# Nanobody design against a Betaproteobacteria transglutaminase

Target, transglutaminase from Betaproteobacteria: MEQTLKTRFGQKPLQVFQAWRQTVAGARGLSDSARMEAINNFFNRNMAFVDDQILWGEVDYWATPLESIGKGGGDCEDFAIAKYFSLLEAGVDNAKLRLTYVKARIGGPESSVTQAHMVLTYYATPQAEPLVLDNLIGEIRPASRRPDLIPVFSFNRDGVYVPGATTASVDRLSRWKNLLQRMQQQGYYP

Starting nanobody, numbered sequentially rather than by an antibody scheme: QVQLVESGGGLVQAGGSLRLSCAASGSFFDIITMGWYRQAPGKQREVVATSGRGGITAYADSVKGRFTISRDNDKNTVDLQMNNLKPEDTADYYCRALARGYDGYISDYWGQGTQVTVSS

Here is the predicted structure of the unmutated complex.
């Protein structure tokens, strides 16, 4: 990972990369709650949010955690993906984590304006109310305290979930497959 | 509930400099990000530079090393220092803020824009 980072992105992101590796390693000994706080705070404090609201529906490239750290920022998908893989590496069970695509209501509860957004959701048990990890809000909140988010679908390495599902279909997104392949090439071994 | 007021646009010779400024005012719990976007005639709006809560910045590749974003959280301002300007930097420049209201909802605010023209 480190050599790939230096070769592709130079020396500038090296401090953040090293802090990332230390944060993940330190989180291995923690509870899932403490893992989520450490990893959520790391990315929200160390990546710049870049969002192109004009290009809705164009999801051409999903960055690996290494790529997001290397470029110093990303959009909401890049944050959610980076948190997902970092939590898996820290020891959170894949069955508890989903990348969740939402429509985020903008401008208050009466607004008809929504934006596509992605968050990471955590289920302590399959039937639990999920906790939401979001690059836009520093606090980790249960879904009932995020009424602005309207779920569309979610996914993880097990497959794709429709809203309310406790089990995944085996369908996989082509961007997801491409991301997994690039992570393996970068020295990440899930 | 948040107003964004831009200033500093104008006509400048190639190789010159301009400083854009944007001030946010009104009612909000906090401002999540502030940034600059631009739209050239016949092109899509694109991000130029952004600044988050902790002072973390990001730049489009086309402006790295020439443009510097700075944010003042006490004044709720974001500035864009543009150096070594090129004719391809000619565009309408828009300030954007993503802010959380006291009702907990996030809202997206845009300024009216300020025009930058870089002549050869």

All complexes described here were modelled, and the binding outcomes drawn from them are predictions, not measurements.

## CDR1 and CDR2 around target Phe49

With T33M in CDR1, predicted recognition of the target deteriorated. Binder Thr33 had only grazed target Phe49, and with methionine there the nanobody could not be placed reliably on the target. The longer side chain may not have fitted the space, and the starting design remained the running best.

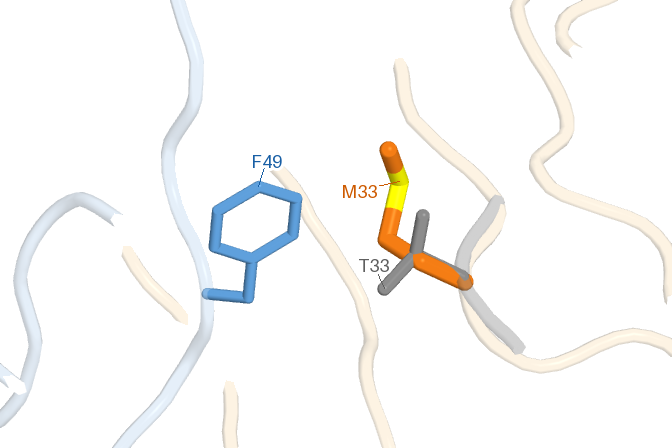
T33M laid onto the earlier design's pose near target Phe49, with the old side chain gray, the new one orange and target residues blue. Throughout, dashed lines are the polar contacts of just the one model drawn; a bond that most other predictions lack is treated as absent in the text.

When I56A was applied to CDR2, predicted binding went up, and this variant became the running best. Binder Ile56 had rested against target Arg45, Asn46, Met47 and Ala48, and alanine kept all but Arg45. Binder Thr50 gained contact with target Val50, while binder Ser107 lost its hydrogen bond to the target Gly107 backbone. A smaller residue perhaps let CDR2 settle more comfortably against this loop.

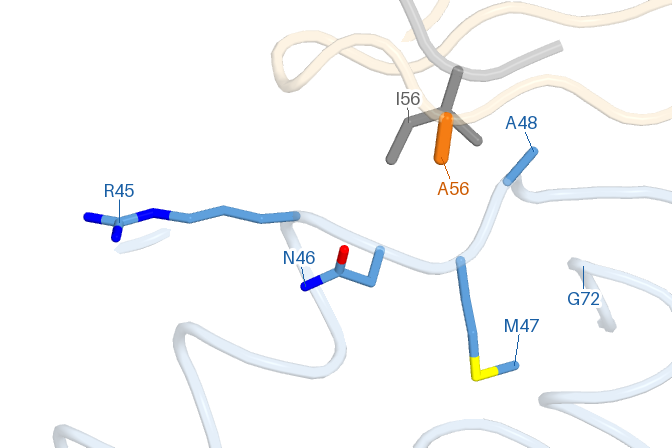
I56A beside target Arg45, Asn46, Met47 and Ala48.

In the A58V variant, modelled binding was preserved. The CDR2 valine pressed against target Ala48, Val50 and Gly73, where alanine had made only glancing contacts, and binder Val47 replaced binder Thr50 against target Val50. The added packing brought no clear benefit, so the substitution was not kept.

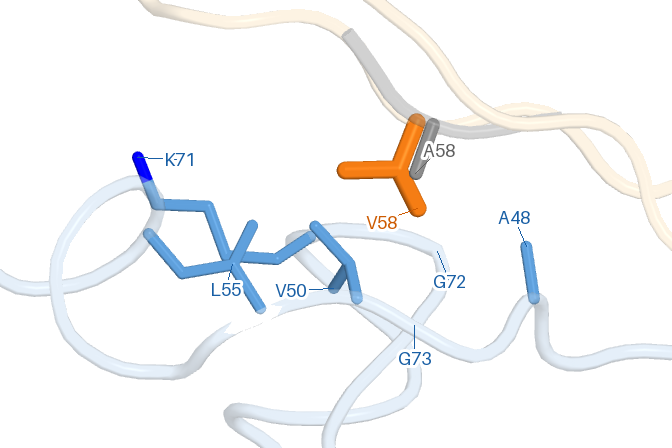
A58V among target Ala48, Val50, Gly72 and Gly73.

## CDR3 around target Gly107 and Arg141

The outcome of G104D was a predicted gain in binding, and it was carried forward. Binder Gly104 had no lasting partner, whereas aspartate formed a salt bridge with target Arg141. That arginine lay near binder Arg100, so the new negative charge plausibly also eased the repulsion between them. Elsewhere, binder Arg53 gained a hydrogen bond to the backbone of target Leu136.

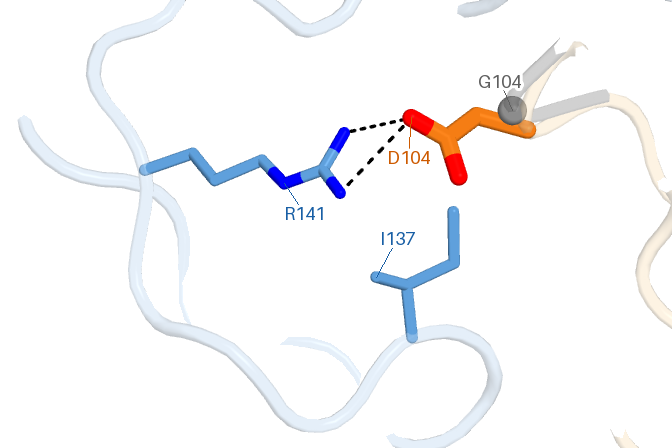
G104D with target Ile137 and Arg141.

Computed engagement of the target by the Y105G variant persisted essentially unchanged. Binder Tyr105 had lain against target Arg105, Gly108, Pro109 and Asp148, and glycine gave all of this up. New contacts may have compensated, since binder Arg53 hydrogen-bonded to the target Asn135 backbone and binder Asp104 met target Ile137. The running best kept its tyrosine.

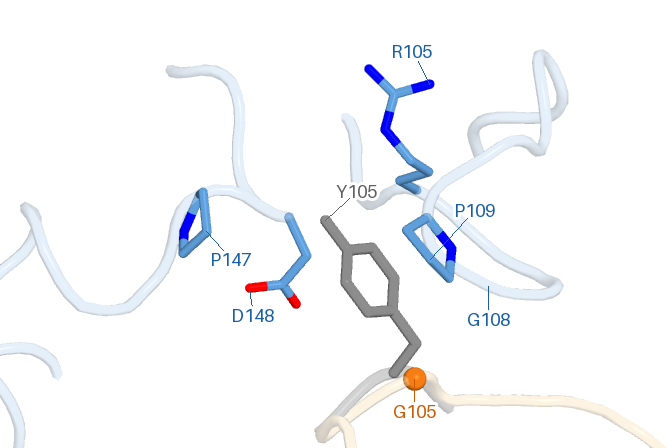
Y105G with target Arg105, Gly108, Pro109 and Asp148.

Given D103T, predicted binding stayed level. Binder Asp103 had merely brushed target Gly108 and Pro109, and threonine made no consistent contact. Neither side chain appeared to contribute much, and the substitution was dropped.

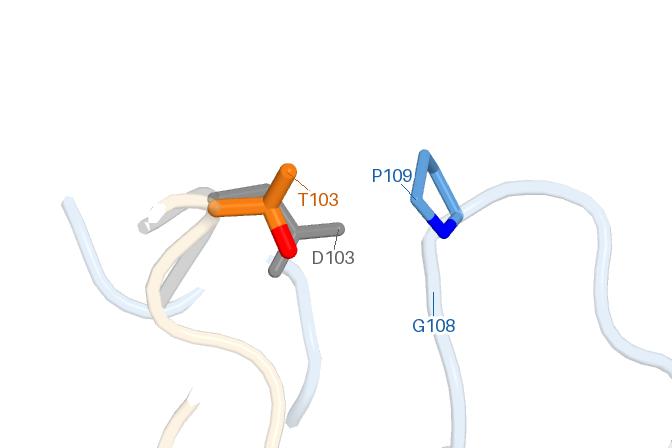
D103T near target Gly108 and Pro109.

Once Y105D/I106V was made, predicted recognition deteriorated sharply, and the pair was discarded. No dependable binding arrangement emerged. Aspartate at binder position 105 would have put a negative charge near target Asp148. Valine shortened binder Ile106, which had nestled against target Leu136 and Ile137 while its backbone hydrogen-bonded to that of target Gly107. Either substitution, or both, could have caused the loss.

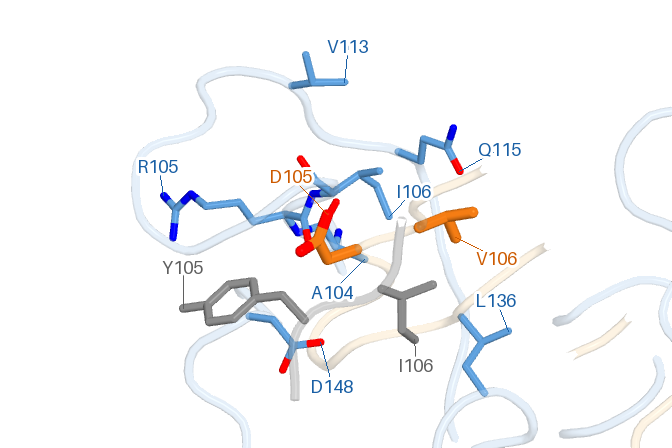
Y105D/I106V laid onto the earlier design's pose, with target Arg105, Ile106, Leu136 and Asp148.

When Y105W/S107Y was applied, modelled binding went up, and both substitutions entered the running best. Binder Trp105 kept the tyrosine's partners and also reached target Pro147. Binder Tyr107 lay against target Gly107 and Gly108, where serine had hardly reached the surface, and binder Ile106 gained contact with the target's own Ile106. Broad aromatic rings generally suit the exposed backbone of glycine- and proline-rich loops, but the credit could not be divided between the two.

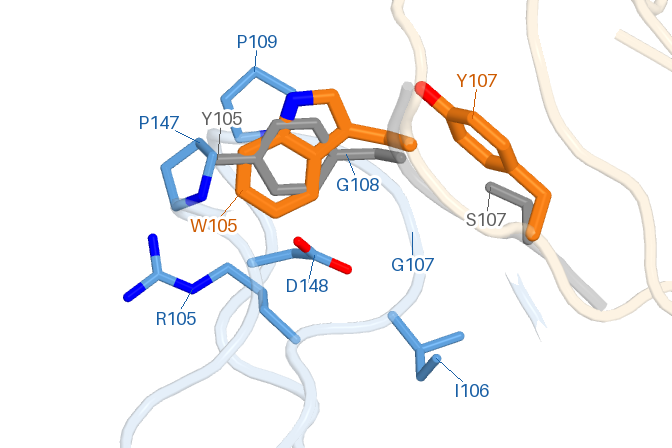
Y105W/S107Y with target Arg105 through Pro109, Pro147 and Asp148.

In the I106G variant, predicted binding was greatly diminished. The main-chain hydrogen bond to target Gly107 survived, but the packing against target Ile106, Leu136 and Ile137 vanished with the side chain. This suggested that covering the hydrophobic patch mattered and that backbone pairing alone was not enough. Binder Ile106 was retained.

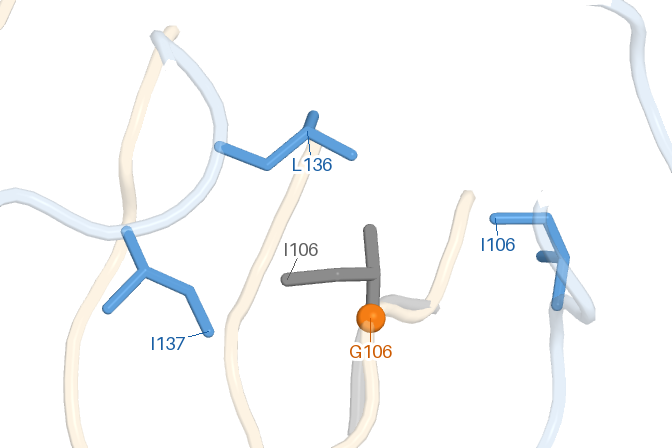
I106G facing target Ile106, Leu136 and Ile137.

## CDR2 and the start of CDR3

The outcome of G52S was no real change in computed binding. Binder Gly52 had skimmed target Ala48, and serine added a hydrogen bond to the backbone of target Phe49. A salt bridge between binder Asp61 and target Lys71 was lost, possibly cancelling the benefit. Glycine stayed.

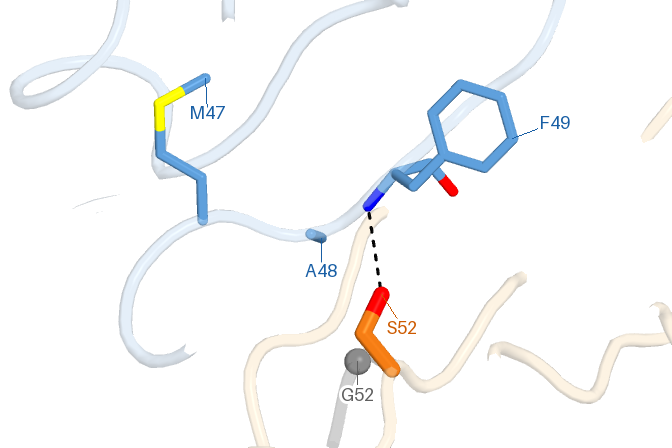
G52S beside target Met47, Ala48 and Phe49.

Predicted engagement by the A58V variant, now built on the running best that carried G104D/Y105W/S107Y, intensified, and the valine was kept. It turned light contacts with target Val50, Leu55, Gly72 and Gly73 into firm packing, while framework Val47 of the binder gained contact with target Asp52. In its earlier, neutral appearance, this valine had packed against target Ala48 instead of Leu55. The intervening CDR3 substitutions may have shifted how the nanobody sat, which would explain why one substitution fared differently in two backgrounds.

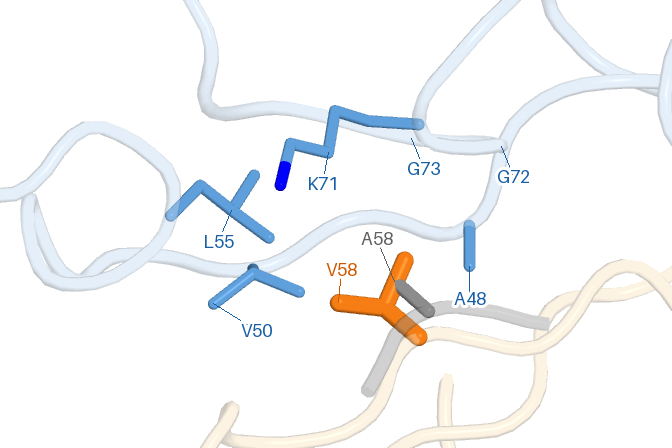
A58V among target Val50, Leu55, Gly72 and Gly73.

Given A99V, modelled binding stayed level. Neither alanine nor valine at this CDR3 position held a contact with the target, so the extra bulk apparently had nothing to act on. It was not adopted.

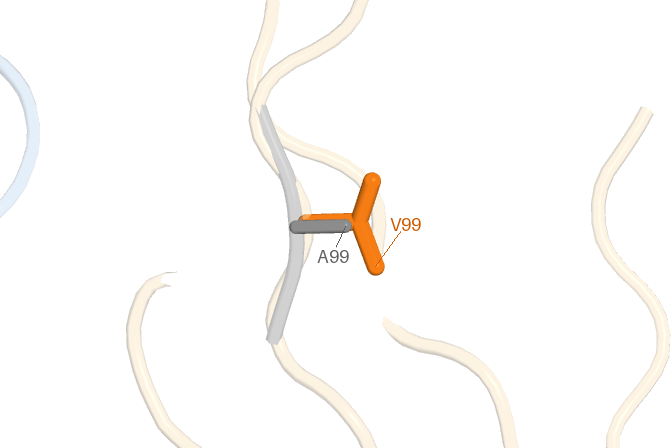
A99V, with no target residue close enough to be drawn.

With G55D in CDR2, predicted recognition continued unaltered. Like the glycine before it, the aspartate found no lasting partner on the target. An unpaired charge here seemed neither useful nor costly, and the running best was unchanged.

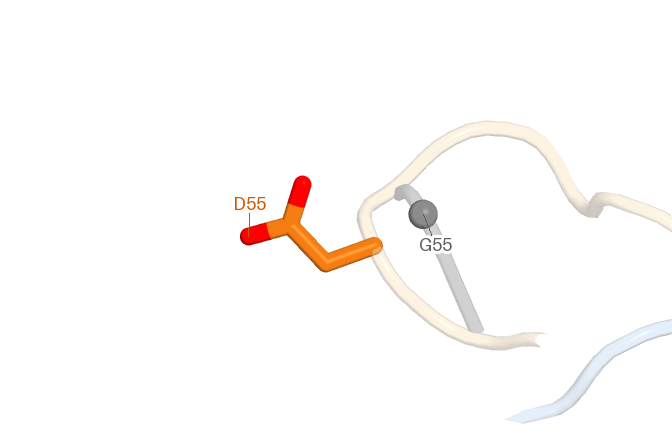
G55D, with no target residue within drawing distance.

## CDR3 around target Leu136 and Ile137

When Y107R was applied, computed binding stayed flat. Arginine kept the tyrosine's contact with target Gly107 but lost the one with Gly108. Its long aliphatic stem may have stood in for the ring, implying that binder position 107 did not strictly need an aromatic residue. Tyrosine was retained.

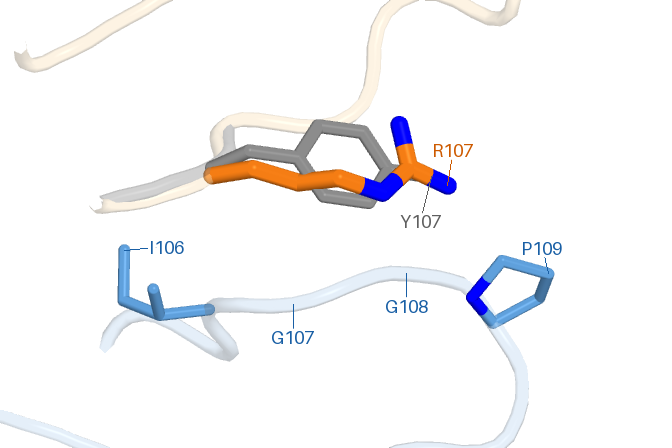
Y107R along target Ile106, Gly107, Gly108 and Pro109.

In the I106L variant, predicted binding was diminished, so isoleucine stayed. Leucine met the same target residues, Ile106, Leu136 and Ile137, and kept the backbone bond to target Gly107, so the local contacts did not explain the loss. Farther away, binder Arg53 lost its hydrogen bond to target Asn135, and binder Val58 traded target Leu55 for Ala48. The differently branched side chain may have nudged the whole nanobody.

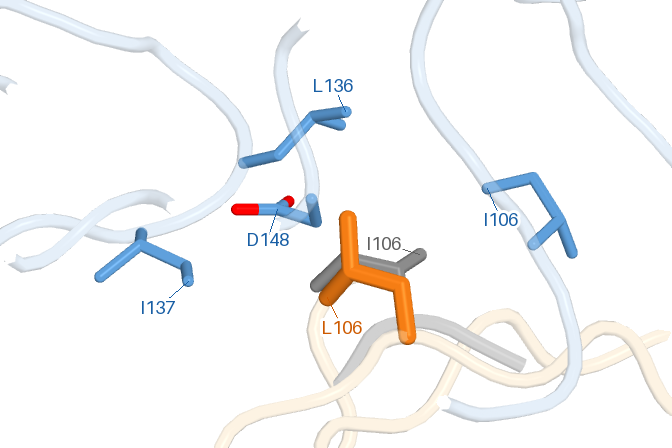
I106L with target Ile106, Leu136, Ile137 and Asp148.

The outcome of L98G was a large predicted loss of binding, and it was rejected. Binder Leu98 had leaned on target Phe49, and without its side chain the model found no convincing placement for the nanobody. Glycine probably left a hydrophobic gap and may also have loosened the base of CDR3.

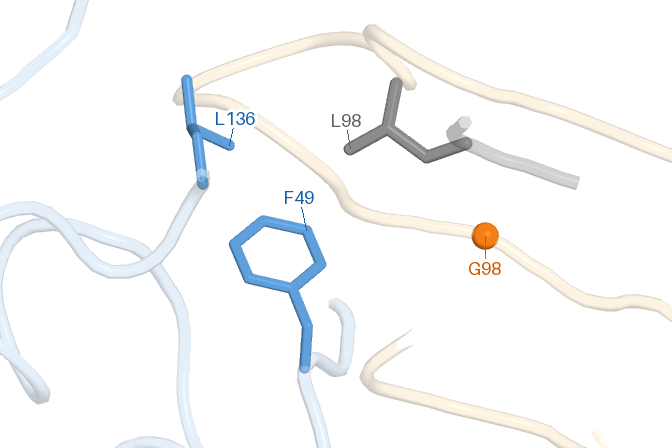
L98G near target Phe49 and Leu136.

Modelled engagement by the R100Y variant waned severely. Binder Arg100 had lain against target Ile137 and formed a salt bridge with target Glu139, despite the like charge of target Arg141 nearby. Tyrosine kept the Ile137 contact and both touched and hydrogen-bonded to Arg141, while binder Asp104 gained a salt bridge with target Arg145. These gains apparently could not make up for losing the Glu139 bridge and the hydrogen bonds from binder Arg53 to target Asn135 and Leu136. Arginine was kept.

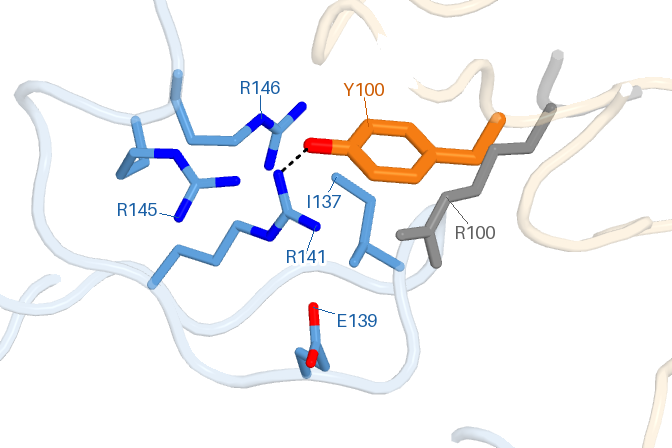
R100Y with target Ile137, Glu139, Arg141 and Arg145.

Given D30E/R100L, predicted binding dropped, and neither substitution was kept. Binder position 30, in CDR1, had no stable target contact with either acid. Binder Leu100 still met target Ile137 but could not pair with Glu139, and the salt bridge from binder Arg96 to target Asp51 also disappeared. Removal of Arg100 was the likelier cause, in line with R100Y, although this variant did not isolate it.

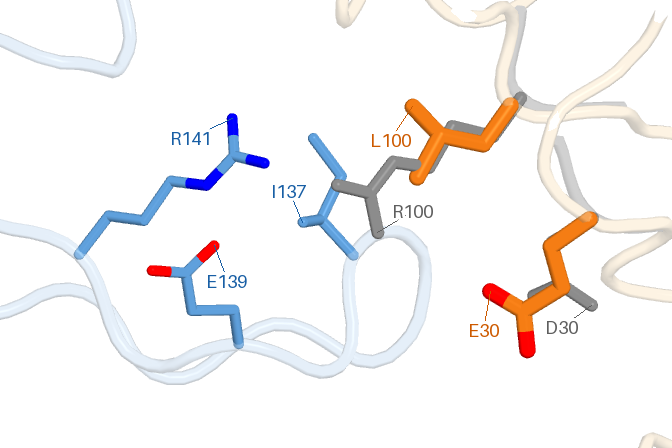
D30E/R100L with target Ile137, Glu139 and Arg141.

## The whole interface

The best design overall was I56A/A58V/G104D/Y105W/S107Y. It was predicted to bind far better than the starting nanobody, and its interface was modelled with confidence.

Final sequence: QVQLVESGGGLVQAGGSLRLSCAASGSFFDIITMGWYRQAPGKQREVVATSGRGGATVYADSVKGRFTISRDNDKNTVDLQMNNLKPEDTADYYCRALARGYDDWIYDYWGQGTQVTVSS

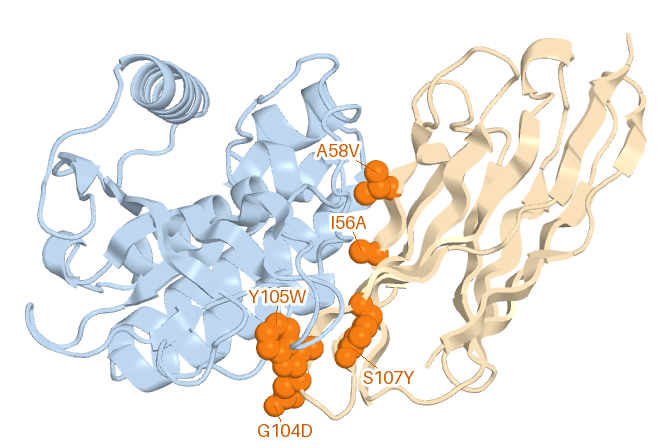
The final complex, with the target pale blue, the binder pale orange and the side chains that differ from the start as orange spheres.

## What this target wants from a binder

The predictions favored two hydrophobic anchors in CDR3: binder Leu98 against target Phe49, and binder Ile106 against target Ile106, Leu136 and Ile137, with its backbone paired to target Gly107. Beside these they favored complementary charges, with binder Arg100 facing target Glu139 and binder Asp104 facing target Arg141. Binder Trp105 and Tyr107 helped as a pair along target Gly107 to Pro109, although each position also tolerated a non-aromatic residue in the background tested.

In CDR2, the models preferred a small alanine at position 56 and, with the final CDR3 in place, valine at 58 against target Val50 and Leu55. Binder Tyr37 and Arg96 bonded to target Asp51, and binder Arg53 to the backbone of target Asn135 and Leu136, but these positions were never varied.

The predictions argued against glycine at binder position 98 or 106, even the conservative leucine at 106, uncharged replacements for Arg100, methionine at 33, and the Y105D/I106V pair. The substitutions tried at binder positions 52, 55, 99 and 103 made little predicted difference.